# Mutating a nanobody against a DUF2007 domain-containing protein

The target is a DUF2007 domain-containing protein from Membranihabitans.

Target sequence: MKLVHTTQDRITANIIKAELENNNIETVIMDKKDSAINSFGFLEIYVTDPEFELAKKVVHETLEEHAEE

Starting nanobody (numbered sequentially, not by an antibody scheme): QVQLVESGGGLVQAGGSLKVSCAASGRTSIIAVTAWFRQAPGKEREFVSGISRGGSTYYADSVKGRFTISRDNTKNTVSLQMDSLKPEDTAVYYCAAISSSLIPAEDAEYYYYWGQGTQVTVSS

Here is the predicted structure of the unmutated complex.
């Protein structure tokens, strides 16, 4: 599996996951935490290798439509 | 849409300097990292330098100390100042961008937005 996007915003991660699944791309979100000193996590979004190029397109089009940064 | 346009390439003598620039337009607020890659004939595209939205800078070992990446927030422009140029720096220089700063900055396959490239030629 390949990492296609990271974010600290769970709402953004869930929107991206929904759009990837609407495109029939199997998606895994992993909640990552740093060491005990830094317990804030970030979310990693993974797709399978064959779907990576399409997934990049879906992710970026989603962000262009839903950007709140 | 996000669009990237490079400028500033040209011919320069070895030891000289050149500045290349990358202008971003469209929904640029989603850009987290802007980077320069280069590709010489018959070679694979290689990472040169990158800059994050937070201001962190990254350099390939081969250009460290000679190249300086910077961002002009008033023009949505990322620039690469190239000093002490060598013939081996001859390549097409590409601007690239991605929406995430935690993806490996040196790996071209993770970048989504790409410019058309600008030719830099360093004569001996």
């Amino acid at each position: 599996m390949k990492l296609v996007h990271t974010t600290q915003d769970r709402i953004t991660a869930n929107i991206i996951k929904a759009e990837l699944e609407n495109n029939n791309i199997e998606t895994v979100i992993m909640d990552k935490k740093d060491s005990a000193i830094n317990s804030f996590g970030f979310l990693e979004i993974y797709v399978t290798d064959p779907e990576f190029e399409l997934a990049k397109k879906v992710v970026h089009e989603t962000l262009e439509e839903h950007a709140e940064e | 849409q996000v669009q990237l346009v490079e400028s500033g390439g040209g011919l320069v003598q070895a030891g000289g300097s050149l500045k290349v620039s990358c202008a971003a337009s469209g929904r640029t607020s989603i850009i987290a990292v802007t980077a320069w890659f280069r590709q010489a004939p018959g070679k694979e595209r290689e990472f040169v330098s990158g800059i994050s939205r937070g201001g962190s800078t990254y350099y390939a070992d081969s250009v460290k100390g000679r190249f300086t990446i910077s961002r002009d927030n008033t023009k949505n422009t990322v620039s690469l100042q190239m000093d002490s140029l060598k013939p081996e720096d001859t390549a097409v220089y590409y601007c690239a961008a991605i929406s995430s700063s935690l993806i490996p900055a040196e790996d071209a396959e993770y970048y989504y937005y790409w410019g058309q490239g600008t030719q830099v030629t360093v004569s001996s």

All structures and binding effects here are computed, and none has been measured.

## 1. S99N/S100Q

Both serines sit in the binder's CDR3, where Ser99 hydrogen-bonds to target His5 and His60, and Ser100 to target Thr6. The variant underperforms the starting design in silico, so the start remains the incumbent.

No reliable binding arrangement emerges. The amides can still hydrogen-bond, but their extra length may crowd the loop against the target. Either mutation could be responsible.

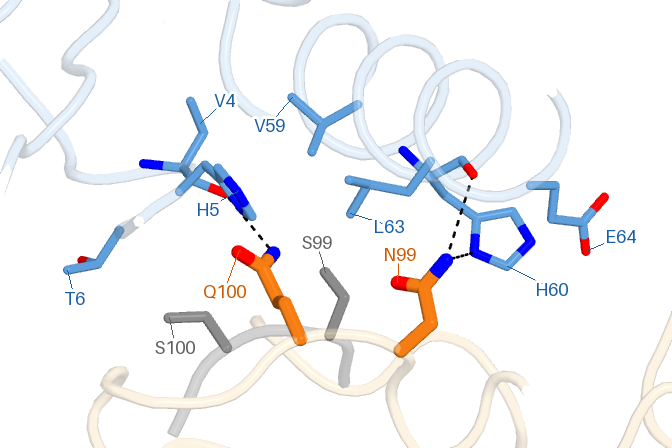
S99N/S100Q near target His5, Thr6 and His60, with old side chains in gray, new ones in orange and target residues in blue. The close-ups each come from a single predicted structure, whose polar contacts are dashed; a bond that most other predictions lack is treated as absent in the text.

## 2. L102I/Y110F

In CDR3, Leu102 rests against target Thr6 and Phe42, and Tyr110 against target Phe52. This pair is predicted to destabilize the complex severely and is dropped.

The model cannot place the nanobody with confidence, conservative as both mutations look. Isoleucine branches closer to the backbone and phenylalanine lacks the hydroxyl, but the contacts do not show which difference matters.

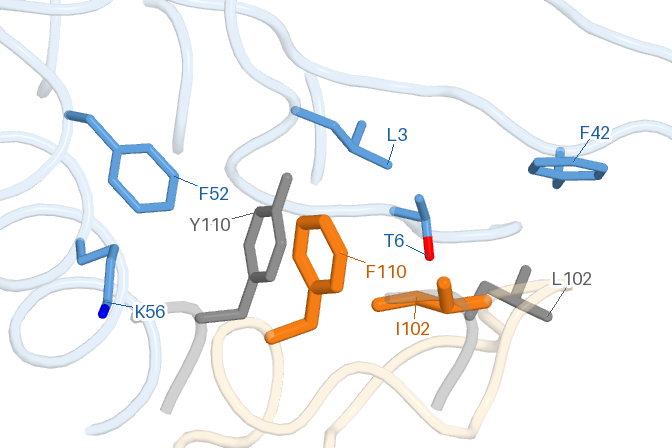
L102I/Y110F beside target Thr6, Phe42 and Phe52.

## 3. I98D/S99A

CDR3's Ile98 only grazes target His60, while Ser99 hydrogen-bonds to target His5 and His60. The mutations are predicted to stabilize the complex, making this the new incumbent.

Asp98 forms a salt bridge with target Lys56 and a hydrogen bond with His60. Ala99 nestles against that histidine and hydrogen-bonds to it through its backbone. A backbone bond to Lys56 shifts from binder Glu109 to Tyr110, while binder Ile103 leaves target Leu3 and Glu109 leaves target Phe52. A carboxylate plausibly suits this basic stretch of helix better than a hydrocarbon, though Ala99 may share the credit.

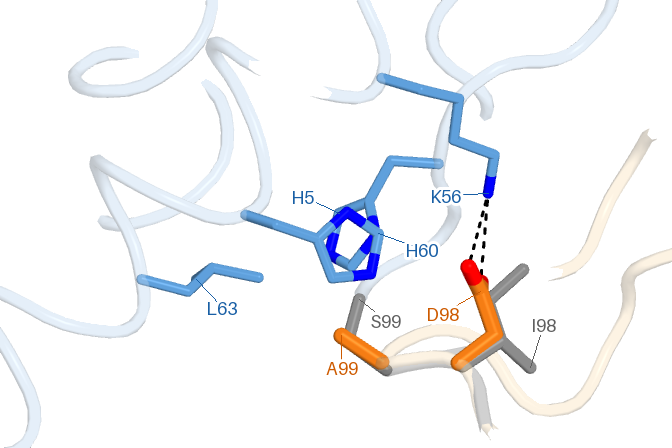
I98D/S99A with target His5, Lys56 and His60.

## 4. Y112E/Y113F

These CDR3 tyrosines cover the target's helix. Tyr112 lies across Lys56, Lys57 and His60, and Tyr113 leans on His60 and hydrogen-bonds to Glu64. In silico, the variant underperforms by a wide margin, and both tyrosines stay.

There is no dependable structure to inspect. Glutamate might seem a good partner for lysines, but it gives up a broad aromatic surface, while phenylalanine cannot donate the bond to Glu64. Either loss could be costly.

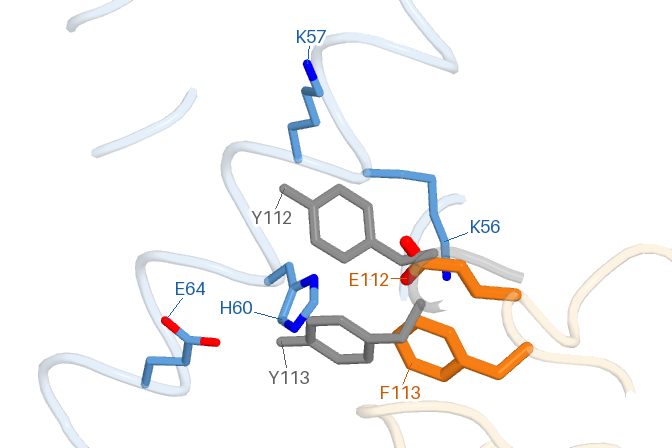
Y112E/Y113F along target Lys56, Lys57, His60 and Glu64.

## 5. S56I/Y110Q

Binder Ser56, in CDR2, makes no lasting contact with the target. Tyr110 touches target Phe52 and hydrogen-bonds through its backbone to target Lys56. The variant outperforms the incumbent in silico and replaces it.

Gln110 keeps both interactions, so an aromatic ring seems unnecessary here. Ile56 stays off the interface, and Arg27 in CDR1 picks up a contact with target Glu69. Such small differences do not clearly explain the gain.

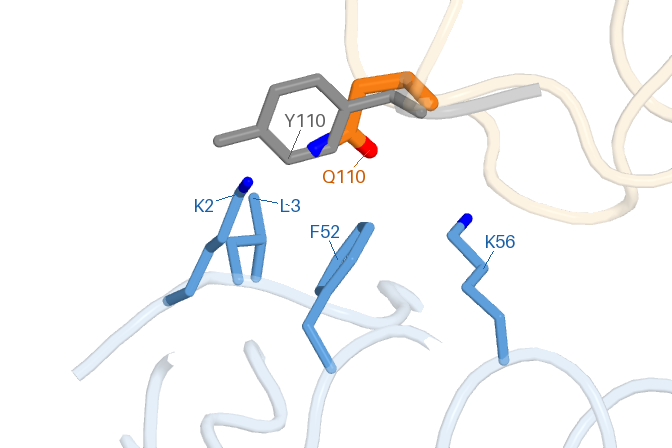
Y110Q next to target Phe52 and Lys56.

## 6. S101R/A105D

Within CDR3, Ser101 brushes target Thr6, and Ala105 has no consistent partner. The prediction is that these mutations destabilize the complex, so neither is kept.

Arg101 lies against target Leu3 and bonds to its backbone, while Asp105 finds no partner. Binder Ser100 adds backbone-directed bonds to target Val4 and Thr6, and binder Glu109 returns to Phe52. However, the Asp98 salt bridge disappears, as does the packing of Ala99 against target His60 and Arg27 against target Glu64. Gains on the target's strand apparently fail to offset losses on its helix.

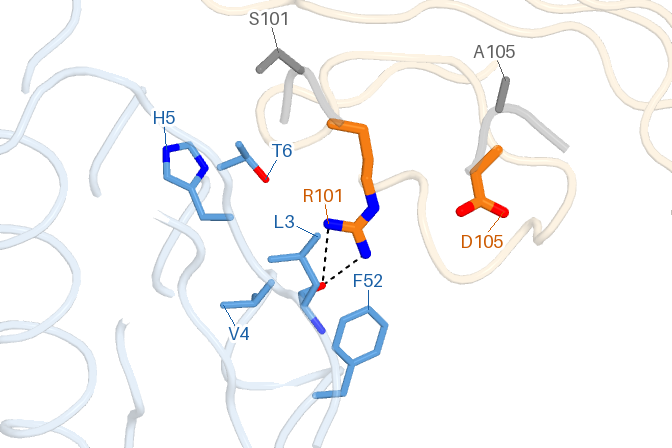
S101R/A105D with target Leu3, Val4, Thr6 and Phe52.

## 7. V33L/S101R

Val33 in CDR1 has no persistent target contact, and binder Ser101 only skims target Thr6. This combination underperforms in silico, leaving variant 5 as the incumbent.

Arg101 now settles against target Phe42, and Leu33 remains out of contact. Arginine's different partners in the two variants suggest that it has no well-defined niche, although an indirect effect of Leu33 is possible.

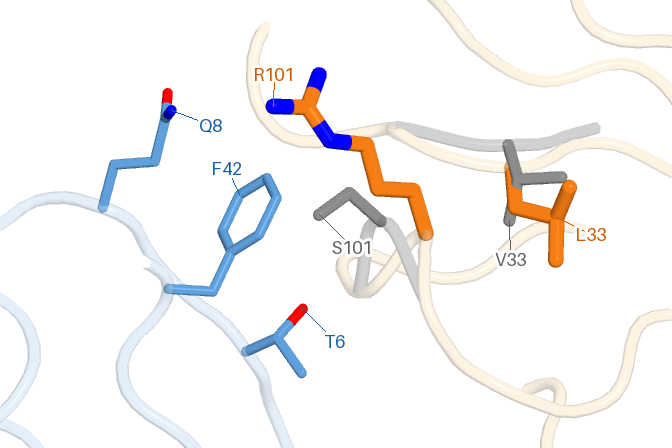
V33L/S101R with target Thr6, Gln8 and Phe42.

## 8. Y58L/L102G

Tyr58 in CDR2 does not steadily engage the target, whereas binder Leu102 now sits against target Leu3 and Thr6. Together, the mutations are predicted to stabilize the complex, and both are carried forward.

Neither new residue holds a target contact, and binder Arg27 loses target Glu69. Binder Ser101, however, now pairs backbone to backbone with target Thr6 and also bonds to that backbone through its hydroxyl. Glycine may let the loop settle against the edge of the strand, which branched isoleucine could have hindered in variant 2. A contribution from Leu58 cannot be excluded.

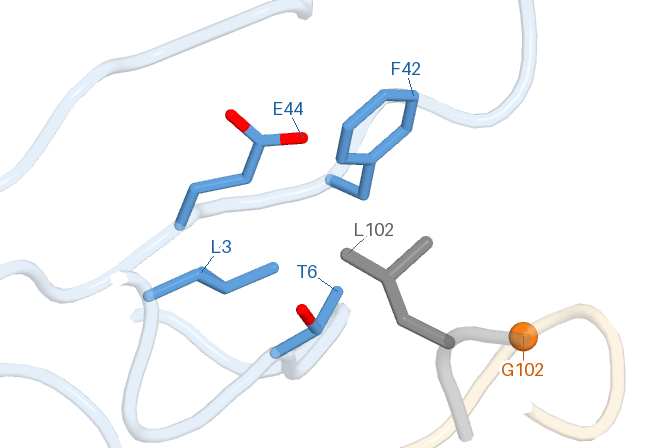
L102G near target Leu3, Thr6 and Phe42.

## 9. G54D/S101P

Gly54 in CDR2 has no stable target partner, while binder Ser101 makes its newly acquired bonds to target Thr6. Compared with the incumbent, the variant underperforms in silico and is set aside.

Pro101 only grazes target Thr6 and Phe42, and Asp54 makes no steady contact. Binder Ser100 and Gly102 gain bonds to Thr6, but Ser100 loses its bond to target His5. Proline has neither a backbone NH nor a hydroxyl, which probably makes it a poor partner for the strand.

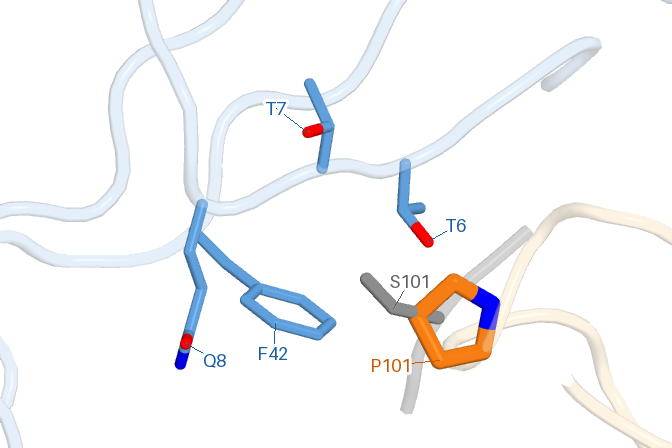
S101P beside target Thr6, Thr7 and Phe42.

## 10. D98V/S100A

Binder Asp98 engages target Lys56 and His60. Binder Ser100 touches and hydrogen-bonds to target His5, and also bonds to the Thr6 backbone. A large destabilization of the complex is predicted, so the incumbent stands.

The nanobody's placement becomes uncertain. Both mutations remove polar groups, and losing the carboxylate is a plausible cause given variant 3, but its effect cannot be separated from that of Ala100.

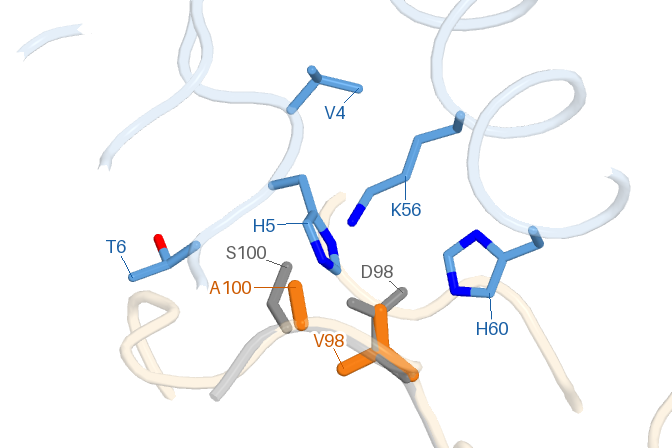
D98V/S100A laid onto the earlier design's pose, with target His5, Thr6, Lys56 and His60.

## 11. R27K/S100H

In CDR1, Arg27 lies against target Glu64 and bonds to the Ala67 backbone. Binder Ser100 holds target His5 and Thr6. In silico, the variant performs about as well as the incumbent, which is retained.

Lys27 bonds to the backbone of target Glu64 instead. His100 only lightly touches target His5, Thr6 and Lys56, while binder Ser101 gains a backbone bond to Thr6. These replacements may compensate for what is lost. Ser100 thus looks replaceable, pointing suspicion toward positions 99 and 98 in variants 1 and 10.

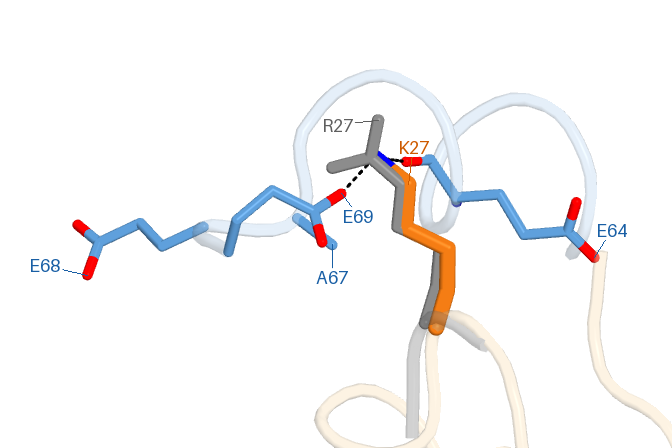
R27K with target Glu64, Ala67 and Glu69.

## 12. V33L/S101R

The pair from variant 7 returns on an incumbent in which binder Ser101 bonds to the backbone of target Thr6. Binder Val33 still lacks a regular partner. Here the mutations are predicted to destabilize the complex sharply, and they are discarded.

No trustworthy binding geometry results. The steeper penalty may reflect Ser101's larger role in this background, where arginine removes a hydroxyl that is in use and adds bulk beside the strand.

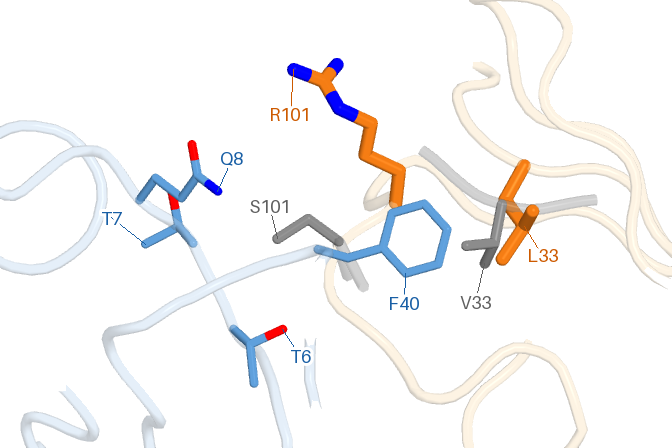
V33L/S101R with target Thr6, Gln8 and Phe40.

## 13. S29Q/A99V

Ser29 in CDR1 makes glancing contact with target Ala67, and binder Ala99 is tucked against target His60, bonding to it through the backbone. The variant heavily underperforms in silico and is not adopted.

The model settles on no convincing complex. Valine, like asparagine earlier, may be too large for position 99, although Gln29 could also contribute.

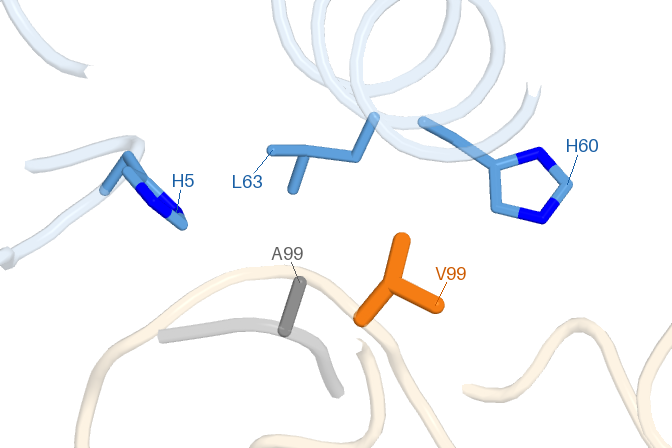
A99V among target His5, His60 and Leu63.

## 14. D98E/Y113I

Binder Asp98 pairs with target Lys56 and His60, while binder Tyr113 spans His60 and Glu64. These mutations are predicted to destabilize the complex greatly, so the incumbent is unchanged.

The binding mode is unresolved. Glutamate preserves the charge but may overshoot aspartate's partners, and isoleucine offers neither a ring nor a hydroxyl. Since they come together, this does not establish that Glu98 is unsuitable.

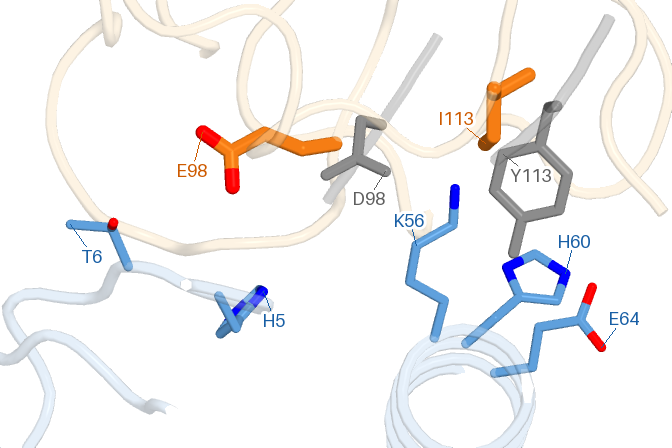
D98E/Y113I facing target Lys56, His60 and Glu64.

## 15. A99V/Y113F

Binder Ala99 and Tyr113 both touch target His60, and the tyrosine also hydrogen-bonds to Glu64. The variant underperforms dramatically in silico, and neither mutation is retained.

The nanobody again lacks a credible placement. Each mutation has already appeared in another poorly performing pair, consistent with crowding at 99, a missing hydroxyl at 113, or both.

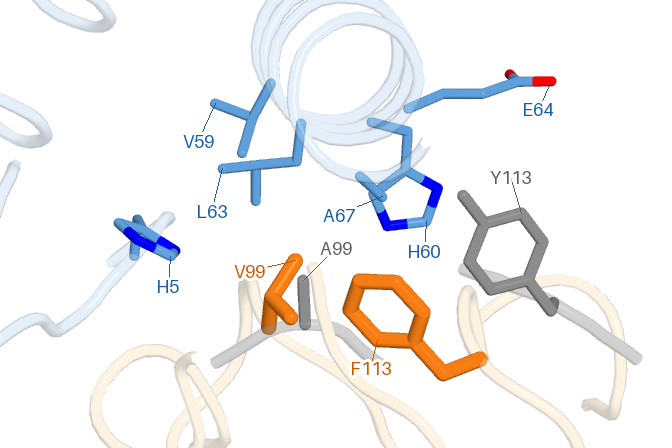
A99V/Y113F around target His5, His60 and Glu64.

## 16. S29A/Y113T

Binder Ser29 scarcely reaches target Ala67, whereas Tyr113 engages target His60 and Glu64. The complex is predicted to be strongly destabilized, and the incumbent holds.

No well-defined complex is obtained. Threonine has a hydroxyl but is probably too short to reproduce tyrosine's contacts. Ser29's marginal role makes Thr113 the likelier cause, without proving it.

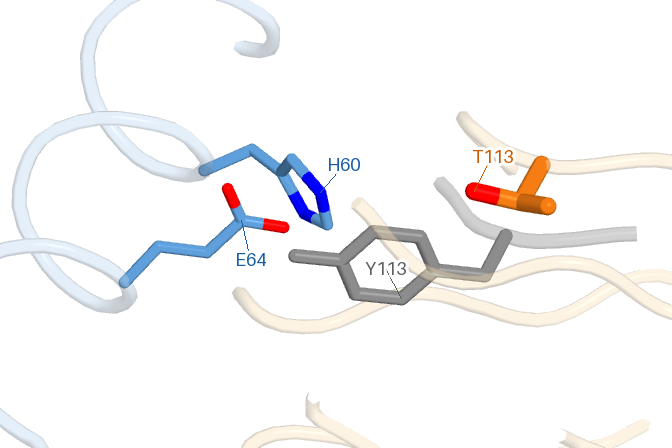
Y113T opposite target His60 and Glu64.

## The best design and what this target wants

Variant 8 is the best overall, carrying S56I/Y58L/I98D/S99A/L102G/Y110Q. It far outperforms the start in silico, although its predicted interface is only moderately confident.

Final sequence: QVQLVESGGGLVQAGGSLKVSCAASGRTSIIAVTAWFRQAPGKEREFVSGISRGGITLYADSVKGRFTISRDNTKNTVSLQMDSLKPEDTAVYYCAADASSGIPAEDAEQYYYWGQGTQVTVSS

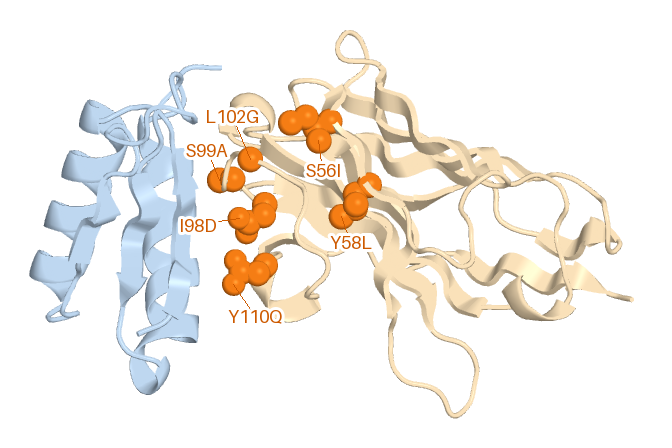
The whole final complex, with the target in pale blue, the binder in pale orange and side chains that differ from the start as orange spheres.

The predictions favor a CDR3 that engages both the target's helix and its N-terminal strand. On the helix, they favor aspartate at binder position 98 for Lys56 and His60, a small residue at 99 against His60, and tyrosines at 112 and 113 covering Lys56, Lys57, His60 and Glu64.

Along the strand, they favor serine at binder position 101 bonding to the Thr6 backbone, with flexible glycine at 102. Binder Glu109 forms a salt bridge with target Lys2, and Gln110 hydrogen-bonds to the target's Leu3 backbone and Lys56. At the periphery, binder Gln1, Arg27 and Ile30 contact the region around target Leu63 and Glu64. Positions 27 and 100 appear to allow some variation, and the CDR2 mutations have no demonstrated role.

The predictions disfavor enlarging residue 99, placing arginine or proline at 101, removing the charge at 98, or replacing either tyrosine at 112 and 113. Every variant changes two residues, so these preferences are inferred from combinations rather than isolated effects.